# Minibinder design against a response regulatory domain-containing protein

The target was a response regulatory domain-containing protein from Alphaproteobacteria.

Target sequence: MPTEKRALVLIVEDEALVRMHGCAVLEGAGFGVLEAGSADEAVGILEQHGDIRLLFSDVDLPGGMTGIELAALVHKRWPGIGLLLTSGHQRPQAADLPDDGLFLRKPWKERDVVDRLRAILDRR

Starting binder: NIDDLSDEEKKEIAEILKEILNIFDAIAEVLKEEYQEAKRKGDDEAYSAIKEVIPILYEIYFEIKEERSKLQ

Folding the sequences together gives this model.
């Protein structure tokens, strides 16, 4: 039963159009994709899926937990998951990010997202 | 021309743009359902058509958001 496994990305985005666009881009690039509309939903999915390799999250999530806080939680609880953050606003200060180059400003280009996630995945 | 607009005109236009963004959100929900249905049914024609439209809507959506931000 050998099956080639796609790397699984969890996209976290509260705006439906942006989330759908991200899903379509990542599926077309050969990733497996799970989606969440909030940080709370994302944590629930992470707790149920041990095979998620990458998190692609909006910084500007509504509710109690921000995307920055979600990234910090994921880094602590699932340190093997690579992180990419995005926002319609200016980049957060570097001290707020776990690693160099983890940020894309919206609107992002399809190639930039795919290239960043592949680079993050290659670094482990 | 934005520079020629009064504060009241800016507010009115910003509210109209907000309503348009809400329409885009509603369209996105419908497209999400149709996209998932097309995938489930193996309707390759519908699936491809929706995939072609999504990036166009994404660009327009952010253009509208940018224009609205200039009015605040």
């Amino acid at each position: 039963m050998p099956t080639e496994k796609r790397a699984l990305v969890l996209i976290v985005e509260d705006e439906a159009l942006v989330r759908m666009h991200g899903c379509a881009v990542l599926e077309g690039a050969g990733f497996g994709v799970l989606e969440a509309g909030s940080a709370d939903e994302a944590v629930g999915i992470l707790e149920q899926h041990g095979d998620i390799r990458l998190l692609f999250s909006d910084v500007d999530l509504p509710g109690g937990m921000t995307g920055i806080e979600l990234a910090a939680l994921v880094h602590k609880r699932w340190p093997g998951i690579g992180l990419l953050l995005t926002s319609g606003h200016q980049r957060p200060q570097a001290a707020d990010l776990p690693d160099d180059g983890l940020f894309l400003r919206k609107p992002w280009k399809e190639r930039d997202v795919v290239d960043r996630l592949r680079a993050i995945l290659d670094r482990r | 021309n934005i520079d020629d607009l009064s504060d009241e005109e800016k507010k009115e236009i910003a509210e109209i743009l907000k309503e348009i963004l809400n329409i885009f959100d509603a369209i996105a929900e419908v497209l999400k359902e149709e996209y998932q249905e097309a995938k489930r049914k193996g309707d390759d024609e519908a699936y491809s058509a929706i995939k072609e439209v999504i990036p166009i809507l994404y660009e327009i959506y952010f253009e509208i958001k940018e224009e609205r931000s200039k009015l605040q």

All structures and binding outcomes here came from computed predictions of the interface, not from measurement.

## Round 1: L31R + Y35R + Y58R

Given L31R + Y35R + Y58R, the variant was expected to fall far short of the running best, the starting binder, in binding the target.

On binder helix 1, L31 and Y35 had rested against target M20, and Y35 had hydrogen-bonded to target E27. On helix 2, Y58 had lain against target V18, H21, P107 and W108. The variant could not be placed reliably, probably because charged arginines suited these largely nonpolar surfaces poorly. The changes were dropped.

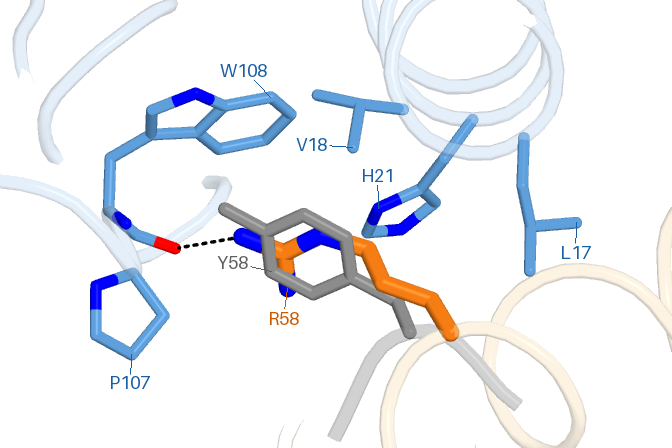
Y58R near target V18, H21, P107 and W108, with the old side chain in gray, the new one in orange and target residues in blue. Throughout, dashed lines are the polar contacts of just the one model drawn; only those that persist from model to model count as bonds in the text.

## Round 2: K32F + L57A + K65E

K32F + L57A + K65E likely made the binder neither tighter nor looser than the running best.

Binder K32 had formed a salt bridge with target E35 while sitting near the like-charged target R19. F32 instead packed against target R19, M20, C23 and E35. Binder A57 still reached target L17, but E65 lost the lysine's salt bridge to target E15. New packing may have offset the lost charge pairs. The starting binder stayed.

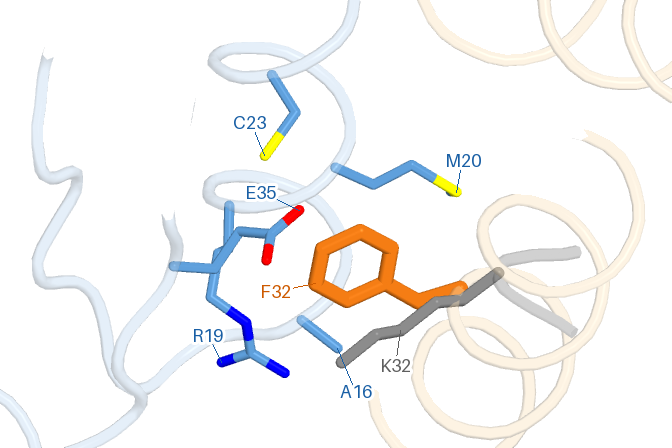
K32F beside target R19, M20, C23 and E35.

## Round 3: Y35V + K65L

The prediction was that Y35V + K65L weakened binding, and the pair was discarded.

No dependable pose emerged. Valine could offer neither the reach of binder Y35 across target M20 and A24 nor its hydrogen bond to target E27, and leucine could not pair with target E15. Since round 2 had tolerated losing that salt bridge, the missing ring was the likelier cause.

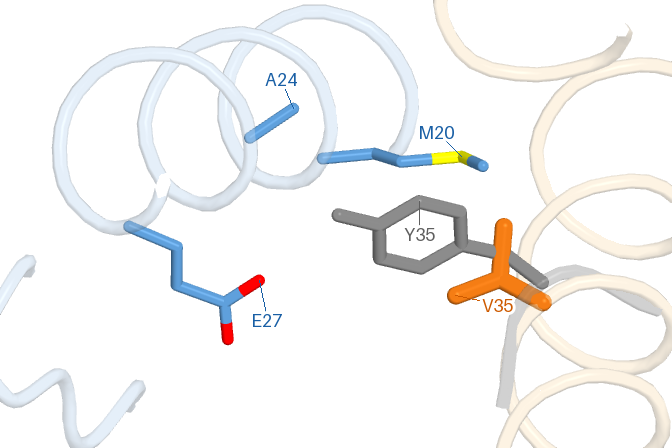
Y35V near target M20, A24 and E27, with the variant laid onto the earlier design's pose.

## Round 4: Y35F + P55L + Y58F

Given Y35F + P55L + Y58F, the variant was expected to roughly equal the running best, which it did not replace.

Without their hydroxyls, the binder's rings lost their hydrogen bonds to target E27 and the target W108 backbone. F35 still packed on target A24, and F58 on target V18 and H21. Binder L55, like the proline, only grazed target H21 and E110. The rings seemed to matter more than their hydroxyls.

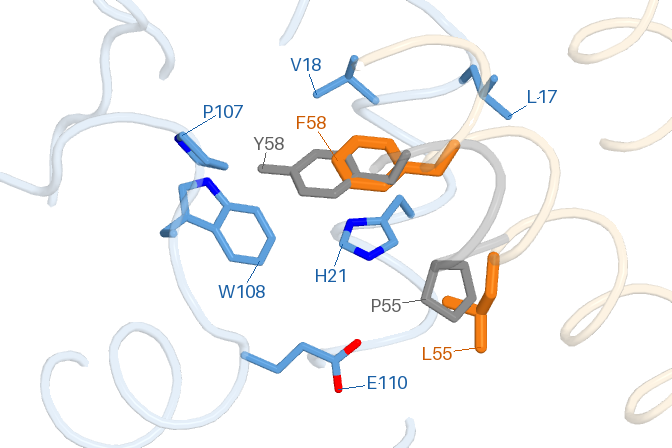
Y58F and P55L near target V18, H21, W108 and E110.

## Round 5: Y47R + K51R + Y58F

Y47R + K51R + Y58F likely left the binder about as tight as the running best, and the set was not kept.

Binder positions 47 and 51 lay on helix 2 at the rim of the interface. R47 lost the tyrosine's faint contact with target E27, while R51 settled against target A24. F58 retained the tyrosine's packing on target V18, H21, P107 and W108, again suggesting that the hydrogen bond was dispensable.

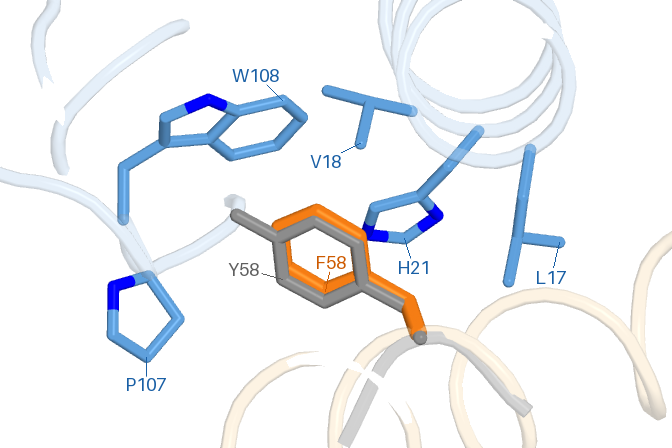
Y58F among target V18, H21, P107 and W108.

## Round 6: K39H + P55L + Y58L

K39H + P55L + Y58L was predicted to weaken binding and was set aside.

The bound position became uncertain. Histidine, shorter and mostly uncharged, was a poor substitute for binder K39 in its salt bridge with target E27. Leucine lacked the broad face that binder Y58 had presented to the target. P55L had been tolerated in round 4, so suspicion fell on the other two changes.

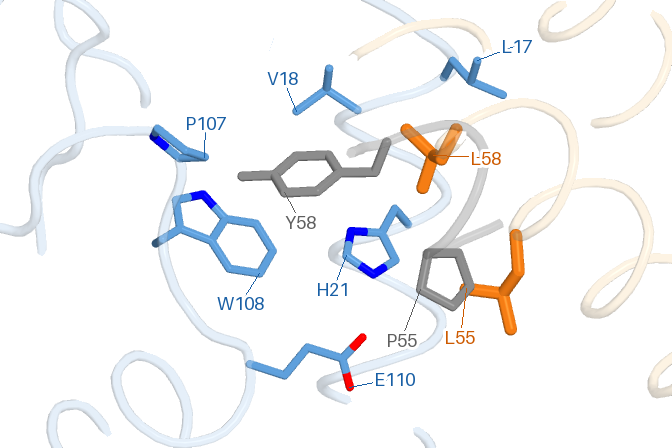
Y58L and P55L near target H21, P107, W108 and E110.

## Round 7: D25N + Y61F + Q72L

Given D25N + Y61F + Q72L, the variant was expected to far surpass the running best, and it took over that role.

Binder D25, on helix 1, had made no lasting contact, whereas N25 hydrogen-bonded to the backbone of target A16 and L17. On helix 2, F61 gave up the tyrosine's hydrogen bond to target E15 but packed on target V18 as well as E15 and L17. Binder F24 also gained packing on target L17, and binder E29 a salt bridge with target R19. The terminal L72 stayed clear of the target.

Removing a negative charge near target E15 and presenting a fully nonpolar ring may both have helped, though neither was tested alone.

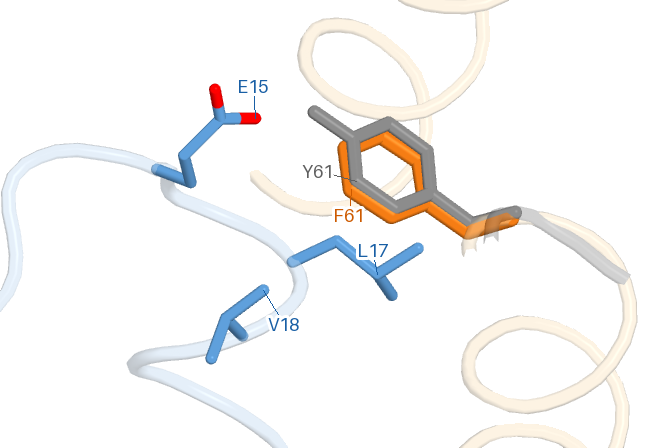
Y61F against target E15, L17 and V18.

## Round 8: N25Y + I54R + Y58L

N25Y + I54R + Y58L likely made the binder much looser than the running best, and the changes were abandoned.

The model gave no trustworthy complex. Tyrosine was probably too bulky to reproduce binder N25's bonds to the target backbone. Arginine put a long, charged side chain where binder I54 had met target M20 and H21, and position 58 again lost its ring. Any of these could have contributed.

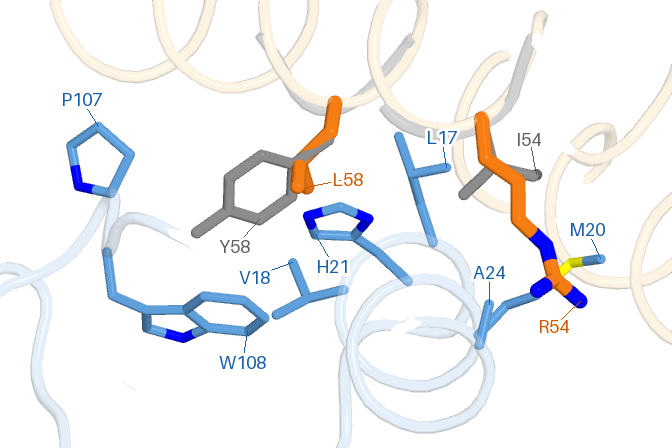
Y58L and I54R near target M20, H21, P107 and W108, with the variant laid onto the earlier design's pose.

## Round 9: L31Y + F61Y + F62L

The prediction for L31Y + F61Y + F62L was weaker binding, so the round 7 design stayed.

Binder Y31 kept the contact with target M20, and Y61 regained its hydrogen bond to target E15. However, L62 lost the phenylalanine's hold on target V18, K106 and P107. Binder Y58 also lost its packing on target P107 and its bond to the target W108 backbone. Helix 2 appeared to have loosened from this target loop.

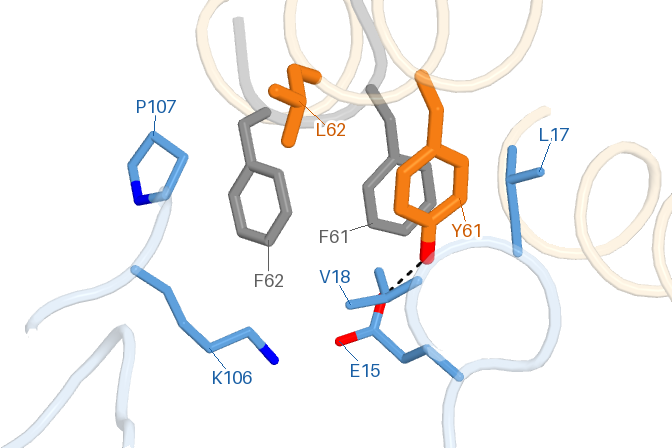
F61Y and F62L near target E15, V18, K106 and P107.

## Round 10: L57F + F61L + F62L

Given L57F + F61L + F62L, the variant was expected to bind far less well than the running best and was not adopted.

No convincing pose was found. Binder L57 and F61 had both packed on target L17, and F62 had reached target K106 and P107. All three stayed hydrophobic, which suggested that this surface required particular shapes as well as nonpolar chemistry.

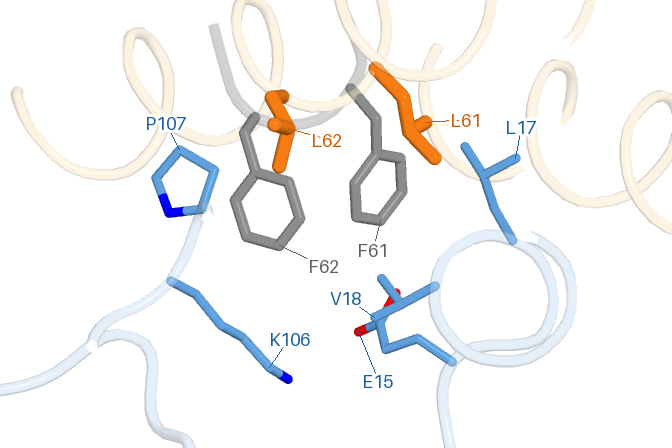
F62L and F61L near target L17, V18, K106 and P107, with the variant laid onto the earlier design's pose.

## Round 11: N25L + K32L + F61E

N25L + K32L + F61E likely produced a much looser binder, leaving the running best in place.

The binding mode was again unresolved. Leucines could not replace binder N25's hydrogen bonds or binder K32's salt bridge with target E35. Glutamate at binder position 61 plausibly clashed in charge with target E15, besides removing a ring from target L17 and V18.

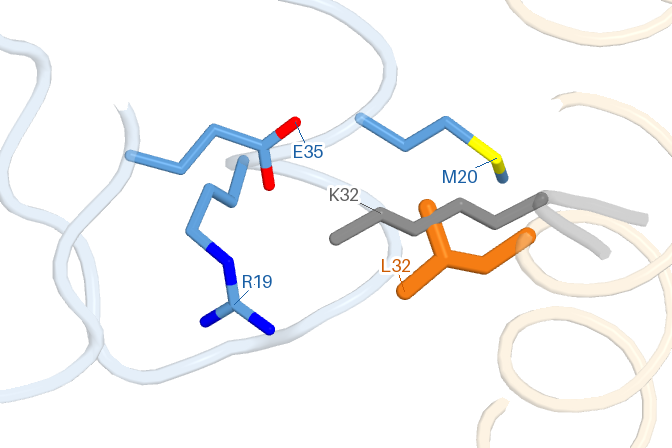
K32L near target R19, M20 and E35.

## Round 12: K32S + L57F

K32S + L57F was predicted to weaken binding sharply and was rejected.

Binder S32 only brushed target R19 and M20 and had no salt bridge to target E35, although binder Q36 picked up a hydrogen bond there. F57 still touched target L17, but binder F24 lost that contact and binder N25 lost its bonds to the target backbone. The larger ring may have crowded its neighbors away.

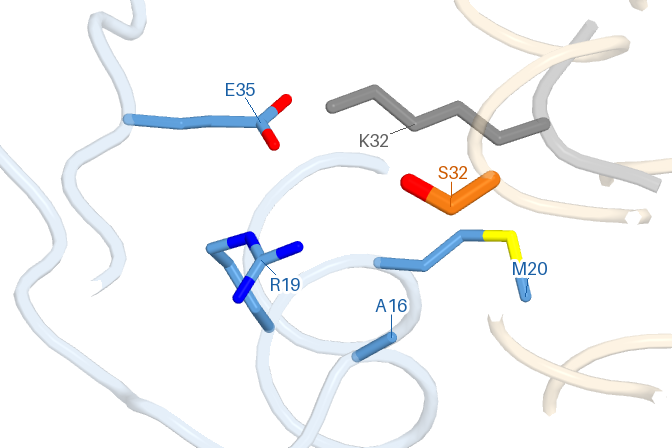
K32S near target R19, M20 and E35.

## Round 13: E29A + L57F

Given E29A + L57F, the variant was expected to fall well below the running best, which was retained.

Alanine removed binder E29's packing on target A16 and its salt bridge with target R19. F57 stayed on target L17, while binder N25 again lost its bond to the target A16 backbone. Every variant carrying L57F had fared very poorly in the predictions, making it a suspect, though it was never isolated.

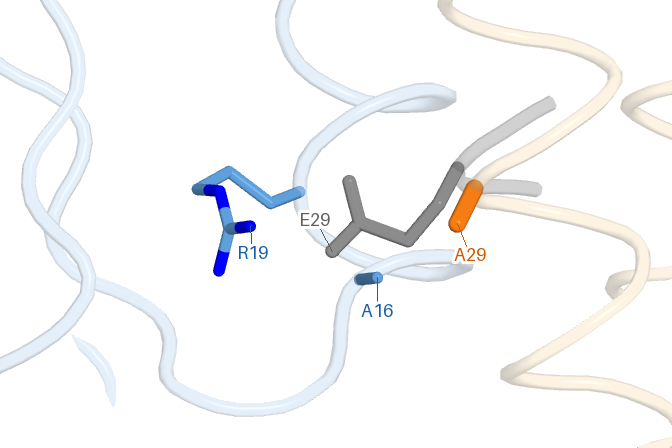
E29A near target A16 and R19.

## Round 14: N1S + I54V

N1S + I54V likely made the binder neither tighter nor looser, and it was not carried forward.

The binder's first residue stayed away from the target. V54 preserved the isoleucine's packing on target M20 and H21, and neighboring binder P55 came into contact with target H21. Position 54 apparently did not need the full bulk of isoleucine.

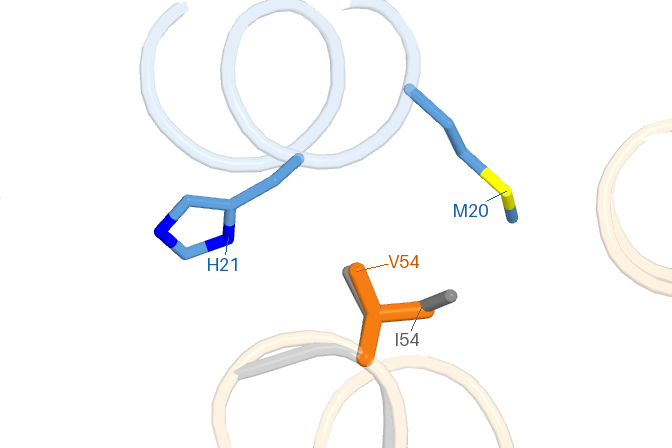
I54V against target M20 and H21.

## Round 15: F61V + F62H

The prediction was that F61V + F62H greatly weakened binding, so neither change was kept.

Binder V61 reached only target L17, and H62 only target P107, so both let go of target V18. Binder F24 and N25 also lost their contacts around target L17, and a new hydrogen bond from binder Y47 to target E27 did not compensate. A small residue beside a more polar one probably covered this hydrophobic patch poorly.

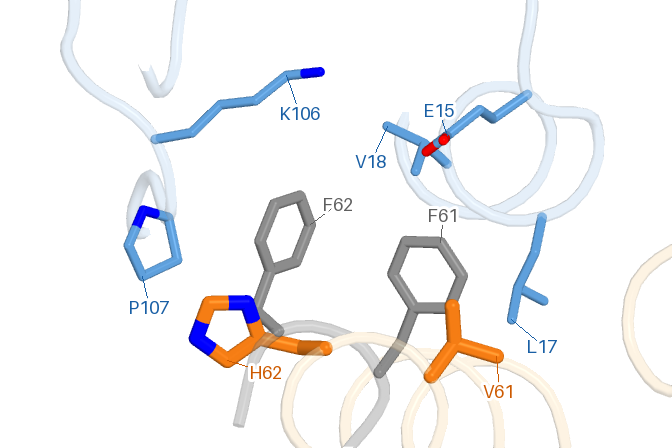
F62H and F61V near target L17, V18, K106 and P107.

## Round 16: I54A + P55A + F62I

Given I54A + P55A + F62I, the variant was expected to surpass the running best, and all three changes were carried forward.

Binder A54 kept target M20 but lost target H21, which A55 only skimmed. I62 gave up target V18 yet held target K106 and P107, as leucine had not in round 9. Binder N25 gained packing on target A16, and binder Y35 and K51 on target A24. Binder E29 lost its contacts, so its salt bridge seemed inessential.

A smaller residue at 54 may have let helix 2 sit closer, and replacing proline may have steadied that helix. No single change could be credited.

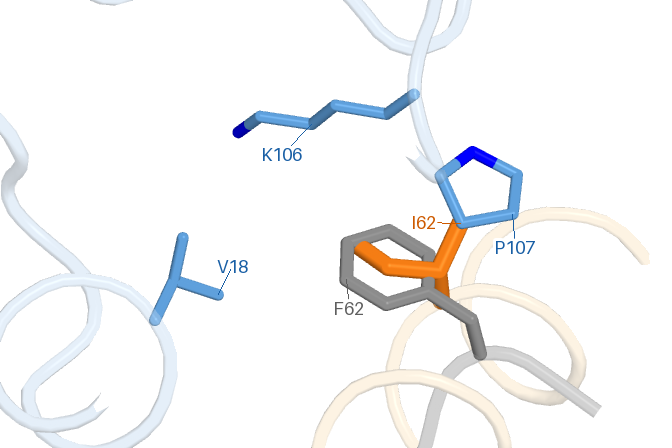
F62I near target V18, K106 and P107.

## Round 17: Q36E + S69H

Q36E + S69H likely made the binder tighter, and this variant became the running best.

Neither original residue had touched the target consistently. Binder H69, late in helix 2, packed against target H89, plausibly extending the interface. Binder E36 sat near the like-charged target E35, so its contacts offered no explanation for the gain.

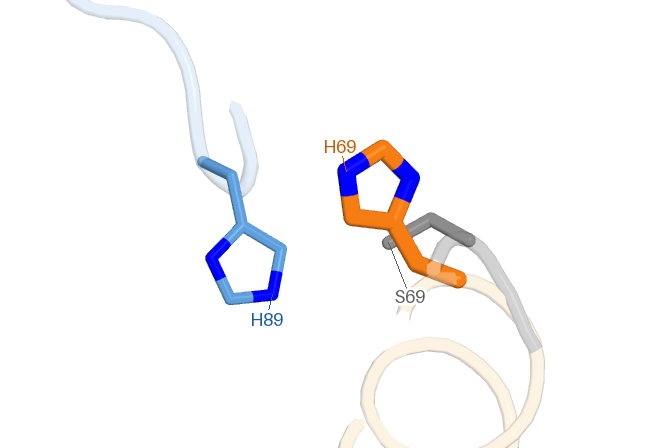
S69H beside target H89.

## Overall best design

The round 17 design was the overall best, with a confidently modelled interface and far stronger predicted binding than the start. It carried D25N + Q36E + I54A + P55A + Y61F + F62I + S69H + Q72L.

Final binder: NIDDLSDEEKKEIAEILKEILNIFNAIAEVLKEEYEEAKRKGDDEAYSAIKEVAAILYEIFIEIKEERHKLL

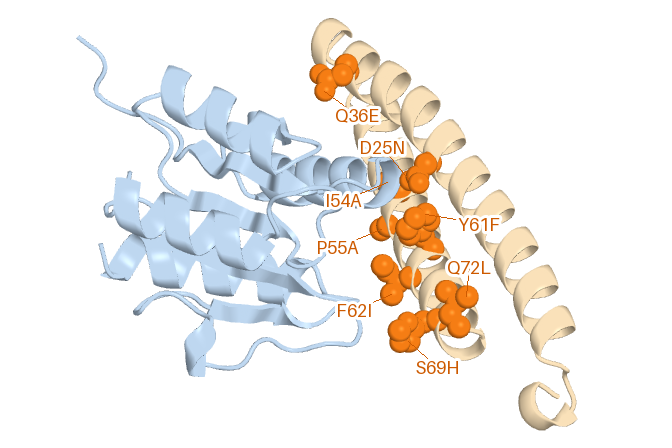
The whole final complex, with the target in pale blue, the binder in pale orange and side chains that differed from the start as orange spheres.

## What this target wants from a binder

The predictions favored close coverage of target L17, V18 and M20, extending to the loop at target K106 to W108. On the binder, this meant aromatic rings at 35 and 58, phenylalanine at 61, and isoleucine or phenylalanine at 62. F24, A28 and L31 completed the nonpolar face, with alanine fitting at 54 and 55 and leucine or alanine at 57.

Around that core, the favored design used binder N25 to bond to the target A16 and L17 backbone, and binder H69 to meet target H89. Binder K32, K39 and K65 paired with target E35, E27 and E15, and binder E59 with target K109, although the pairs at 32 and 65 appeared replaceable.

Because changes came in groups, the warnings remained inferences. The predictions argued against charged residues in the nonpolar core, bulky or nonpolar replacements for binder N25, phenylalanine at 57, leucine or histidine at 62, and loss of the rings at 35, 58 or 61.